# Antibody design against a putative nucleotidyltransferase substrate binding domain

The target was an Actinomycetes protein containing a putative nucleotidyltransferase substrate binding domain. Its site consisted of a helical surface and neighbouring loops.

Target sequence: MEHSGEHRGRLDLKAGGLVPIASLGRWIAVVSGDDRGSTVTRLRRGEQAGLLTVDETETLVRAFEYVYGLVLGREIEAIRAGDTAATTWIAPNQLDTLTRRYLREAFRAVAEVQNRLDGEWVARLS

Starting antibody Fv: VH: QVQLVQSGAEVKKPGASVKVSCKASGYTFTDFYINWMRQAPGQGLEWMGWIDTGSGDTTYADKFQGRVTFTLDTSISTAYMELSRLRSDDTAVYYCARSGKNPLTSALTYWGQGTLVTVSS VL: DVVMTQSPLSLPVTLGQPASISCRSSQSVNLAGLLDLLHWYLQKPGQSPQLLIYLESSRFSGVPDRFSGSGSGTDFTLKISRVEAEDVGVYYCMQTVELPHTFGQGTKLEIK

Numbering runs sequentially along each chain. All structures and binding outcomes were computed, and none was checked by experiment.

## 1. Light-chain S58E and E98H

The predicted affinity of the light-chain S58E/E98H variant came out behind the starting design, the initial reference. Ser58 had hydrogen-bonded to target Arg108 and Glu112, while Glu98 grazed target His3. No reliable pose emerged, but a glutamate beside target Glu112 may have been repelled.

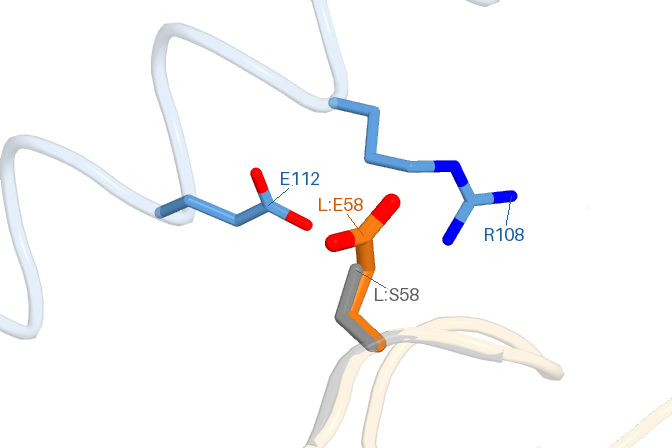
Light-chain S58E is overlaid on the earlier pose near target Arg108 and Glu112, with the old side chain gray, the new one orange and target residues blue. Here and below, any dashes link polar atoms that lie close in one sampled model; the description keeps to bonds found in a majority of the models.

## 2. Heavy-chain Y27L and L104D, light-chain E98G

According to the prediction, the Y27L/L104D/E98G variant bound worse than the reference. Heavy-chain Leu104 had rested against target Phe107, whereas the other replaced residues made marginal contact. The new pose was uncertain, though burying a carboxylate against an aromatic ring was a plausible cost.

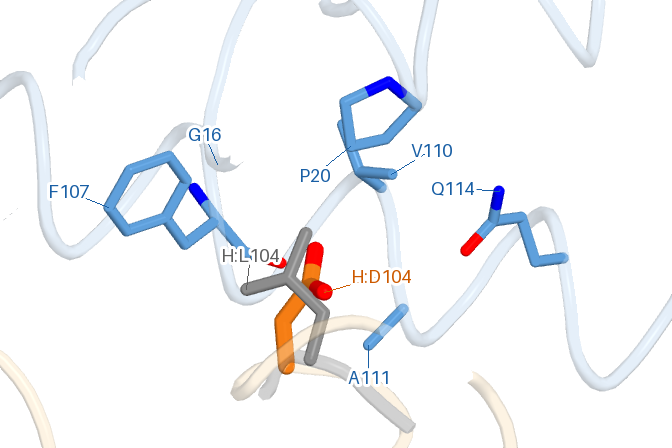
Heavy-chain L104D is shown with target Pro20, Phe107 and Val110.

## 3. Heavy-chain T105I, light-chain Y54L

Once T105I and Y54L were made, the modelled interaction was undermined. Light-chain Tyr54, a framework residue, had lain across target Ala111, Glu112 and Asn115, hydrogen-bonding to the last. Heavy-chain Thr105 had only brushed target Gln114. Leucine cannot supply the tyrosine's bond, but neither swap was isolated and no dependable pose resulted.

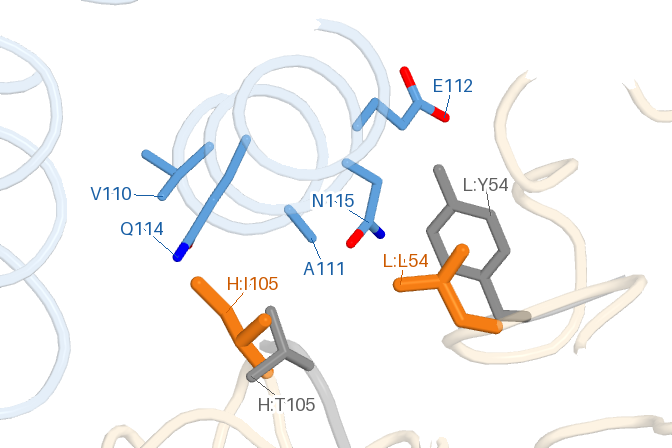
Light-chain Y54L and heavy-chain T105I appear with target Ala111, Glu112, Gln114 and Asn115.

## 4. Heavy-chain T105S

With T105S alone, predicted binding got better, and this variant became the reference. The CDR-H3 serine made no lasting target contact. Elsewhere, heavy-chain Asn102 gained a hydrogen bond to the target Gly16 backbone and light-chain Leu35 reached target Arg108, while heavy-chain Phe32 left target Asp118. The smaller side chain may have helped indirectly by letting the loop settle.

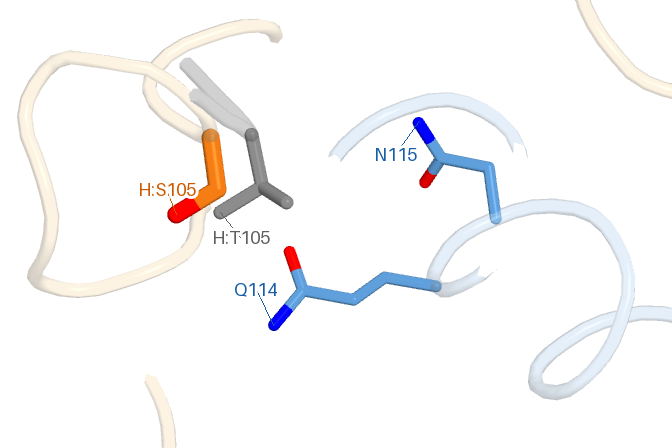
Heavy-chain T105S is shown with target Gln114 and Asn115.

## 5. Heavy-chain N102V

From what the model said, N102V likely diminished binding greatly. Asn102 had hydrogen-bonded to the backbone of target Ala15 and Gly16. The variant could not be placed reliably, perhaps because valine's branched, nonpolar side chain offered those backbone groups no partner.

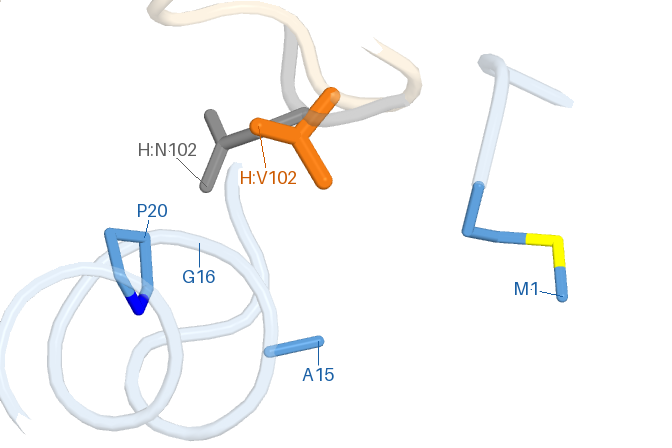
Heavy-chain N102V appears with target Ala15, Gly16 and Pro20.

## 6. Light-chain L35D and Y54L

What L35D and Y54L did to predicted binding was reduce it sharply. Leu35 in CDR-L1 had nestled against target Arg104, Phe107 and Arg108, and Tyr54 had bonded to target Asn115. Aspartate might seem suited to arginines, but their aliphatic stems and the phenyl ring probably favored a hydrophobic partner. Without a trustworthy pose, each swap's share remained unclear.

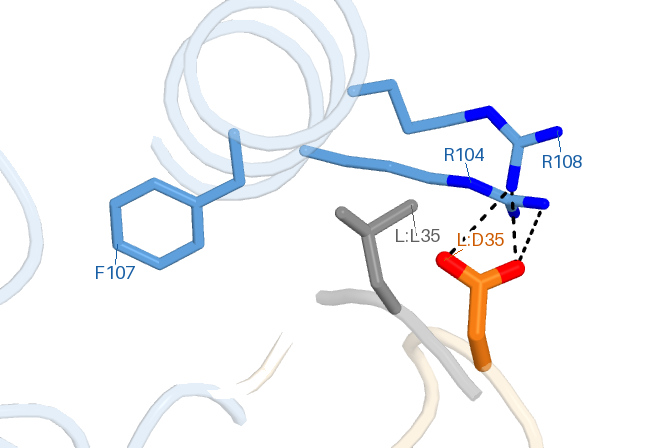
Light-chain L35D is shown with target Arg104, Phe107 and Arg108.

## 7. Light-chain G33L, F60R and L99F

The computed affinity of the G33L/F60R/L99F variant fell behind the reference. Leu33 reached target Asn93, Arg60 largely lost phenylalanine's contact with target Asn115, and Phe99 stayed against target His3. Hydrogen bonds from light-chain Ala32 and Tyr54 and heavy-chain Asn102 to target Gly9, Asn115 and Gly16, respectively, disappeared, possibly outweighing the added packing.

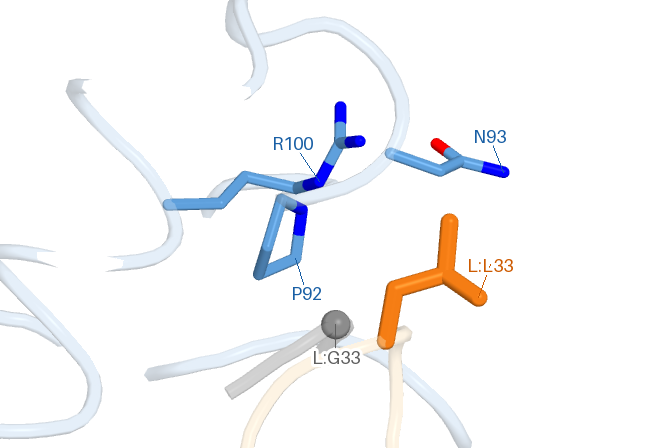
Light-chain G33L appears with target Pro92, Asn93 and Arg100.

## 8. Heavy-chain K101S and P103I, light-chain E98Q

The K101S/P103I/E98Q variant was predicted to bind far worse than the reference. Heavy-chain Pro103 had leaned on target Met1, which Lys101 only skimmed, and light-chain Glu98 had formed a salt bridge with target Arg8. No credible pose was found. Losing the charge pair or proline's rigidity could have contributed.

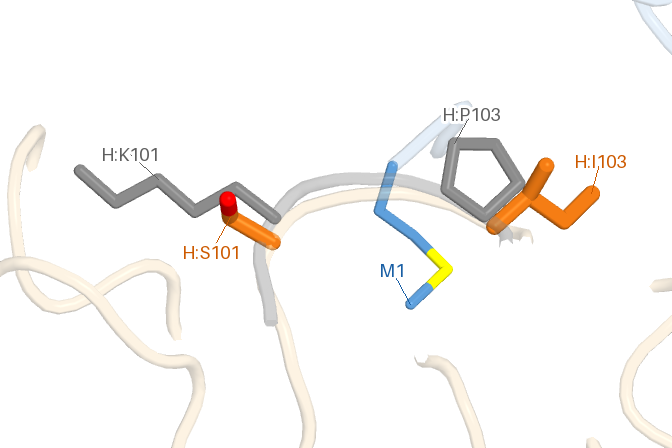
Heavy-chain P103I and K101S are shown with target Met1.

## 9. Heavy-chain Y110F, light-chain E56D and S58G

Once Y110F, E56D and S58G were made, the predicted interaction weakened. In CDR-L2, Glu56 had formed a salt bridge with target Arg108, and Ser58 had bonded to target Arg108 and Glu112. Heavy-chain Tyr110 had been peripheral. The pose was unresolved, but aspartate's shorter reach and glycine's missing hydroxyl plausibly disrupted this network.

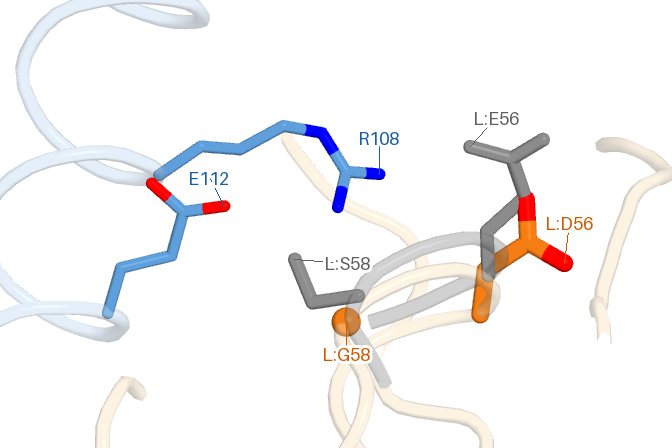
Light-chain S58G and E56D appear with target Arg108 and Glu112.

## 10. Heavy-chain G100R, light-chain A32D

When it came to G100R and A32D, modelled binding got better, and both entered the reference. Where glycine had made no stable contact, heavy-chain Arg100 formed a salt bridge with target Asp118 and bonded to the target Gln114 backbone. Light-chain Asp32 traded alanine's backbone bond with target Gly9 for a bond to the target Leu11 backbone and contact with target Pro92. Heavy-chain Asn102 lost its bond to target Gly16. The new charge pair was a plausible benefit, though neither swap was tested alone.

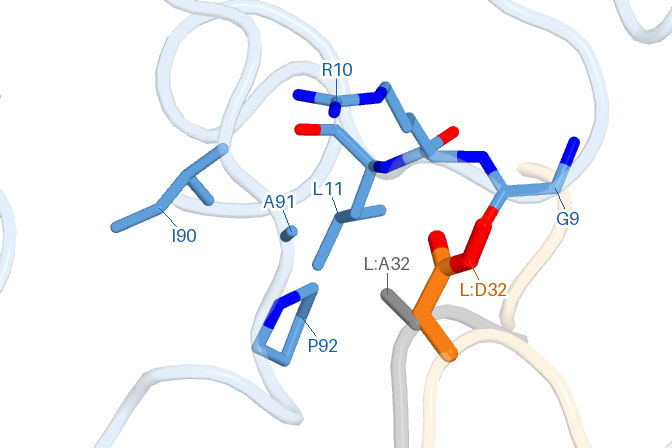
Light-chain A32D is shown with target Gly9, Leu11 and Pro92.

## 11. Heavy-chain T28V, light-chain G33V and S61T

By the model's account, T28V, G33V and S61T together likely had little effect on binding, so the reference stayed. Light-chain Val33 gained packing against target Pro92 and Asn93, while Thr61 lost serine's bond to the target Asn115 backbone. These effects may have cancelled. Heavy-chain position 28 remained unengaged.

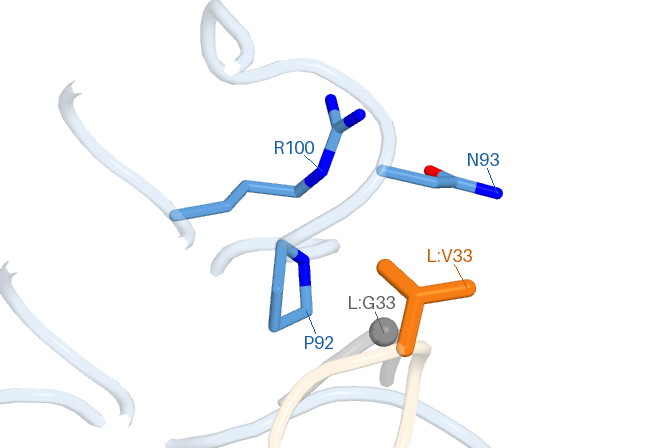
Light-chain G33V appears with target Pro92, Asn93 and Arg100.

## 12. Heavy-chain Y27L, light-chain Y54N

Y27L and Y54N did essentially nothing to predicted binding and were not kept. Heavy-chain position 27 had no persistent contact either way. Light-chain Asn54 gave up tyrosine's packing but retained a hydrogen bond to target Asn115, although bonds to the target Gln114 and Asn115 backbones vanished elsewhere. Set beside the Y54L variants, this suggested that polarity mattered more than the ring.

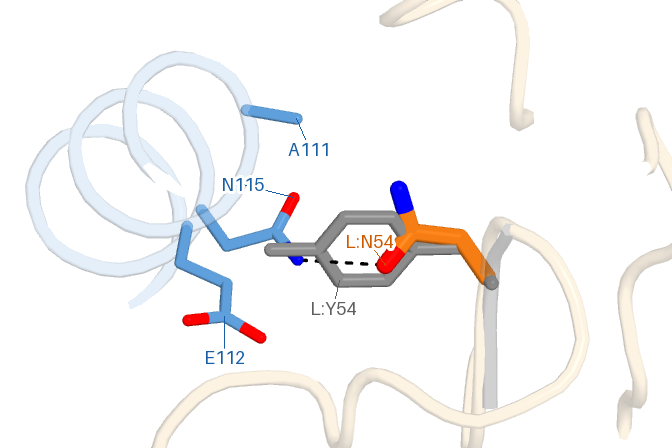
Light-chain Y54N is shown with target Ala111, Glu112 and Asn115.

## 13. Heavy-chain T109Y, light-chain G33Q

The expected affinity of the T109Y/G33Q variant came out behind the reference. Light-chain Gln33 pressed against target Arg100, which glycine had scarcely reached, while heavy-chain Tyr109 lost threonine's faint contact with target Asn115. The same backbone bonds disappeared as in variant 12, so their loss did not readily explain the decline.

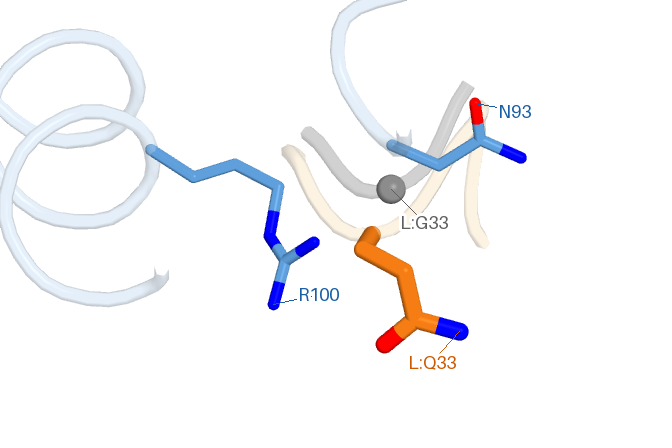
Light-chain G33Q appears with target Asn93 and Arg100.

## 14. Heavy-chain Y27L, N102D and Y110N

According to the prediction, the Y27L/N102D/Y110N variant bound worse than the reference. Asp102 sat against target Pro20 as asparagine had, and neither Leu27 nor Asn110 engaged the target steadily. Heavy-chain Arg100 gained a bond to target Asn115, but heavy-chain Leu104 left target Leu11 and light-chain Leu34 left target Pro92. Looser packing or a charge beside nonpolar Pro20 may have been responsible.

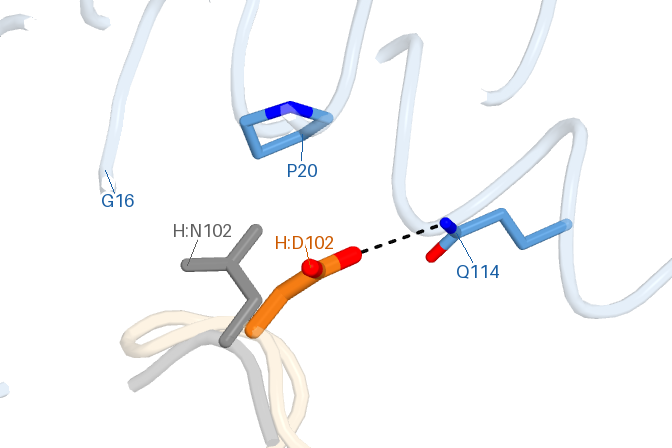
Heavy-chain N102D is shown with target Gly16, Pro20 and Gln114.

## 15. Heavy-chain S106L and A107E, light-chain D32A

Once S106L, A107E and D32A were made, the computed interaction was strengthened, and all were kept. Heavy-chain Glu107 hydrogen-bonded to target Asn115, which alanine's side chain could not do. Leu106, like the serine it replaced, made no sustained contact. Restored light-chain Ala32 exchanged aspartate's contacts for the backbone bond with target Gly9, and heavy-chain Pro103 shifted from target Met1 to Ala15 and Gly16. The gain could not be assigned to one swap.

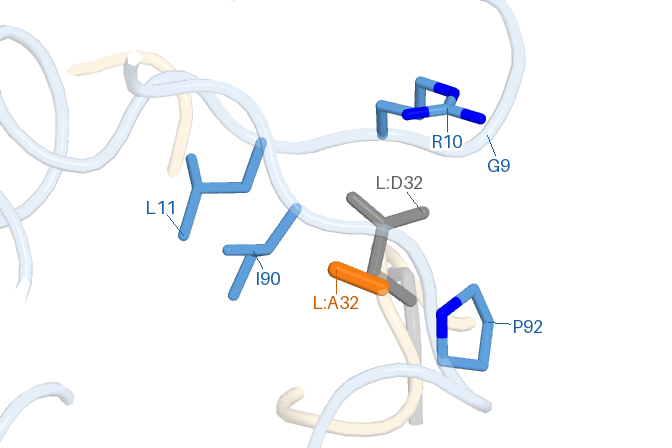
Light-chain D32A appears with target Gly9, Leu11 and Pro92.

## The resulting design

Variant 15 was the best overall and was predicted to bind far better than the start, with a confidently modelled interface. It carried heavy-chain G100R, T105S, S106L and A107E, all in CDR-H3, and the original light chain.

Final sequence: VH: QVQLVQSGAEVKKPGASVKVSCKASGYTFTDFYINWMRQAPGQGLEWMGWIDTGSGDTTYADKFQGRVTFTLDTSISTAYMELSRLRSDDTAVYYCARSRKNPLSLELTYWGQGTLVTVSS VL: DVVMTQSPLSLPVTLGQPASISCRSSQSVNLAGLLDLLHWYLQKPGQSPQLLIYLESSRFSGVPDRFSGSGSGTDFTLKISRVEAEDVGVYYCMQTVELPHTFGQGTKLEIK

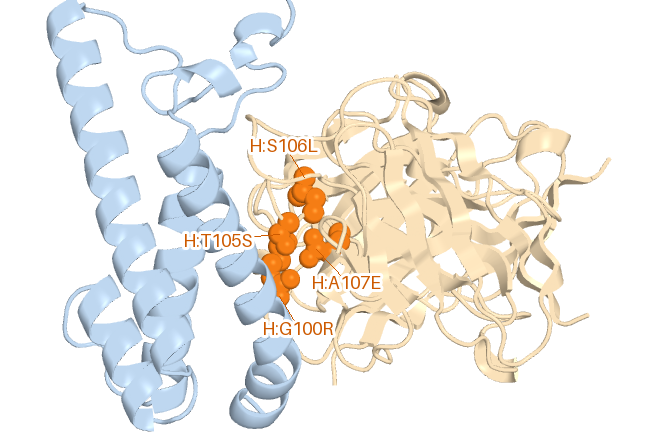
The final complex is shown with the target pale blue, the binder pale orange and side chains differing from the start as orange spheres.

## What the target wanted

The predictions favored hydrophobic side chains around target Phe107, supplied by heavy-chain Leu104 and light-chain Leu34 and Leu35. Target Arg108 and Glu112 suited a long acid and small hydroxyls, as in light-chain Glu56, Ser57 and Ser58.

Farther along that helix, the favored design met target Asp118 with heavy-chain Arg98 and Arg100. It offered target Asn115 hydrogen-bonding partners at heavy-chain 107 and light-chain 54, plus the ring of light-chain Phe60. Heavy-chain CDR-H3 fared best with neutral, polar Asn102, rigid Pro103 and small Ser105.

The predictions argued against valine at heavy-chain 102. More tentatively, because the swaps came in groups, they disfavored acids facing target Phe107, leucine at light-chain 54, replacing light-chain Glu98 and disturbing the network around target Arg108. No variant with added bulk at light-chain 33 improved predicted binding.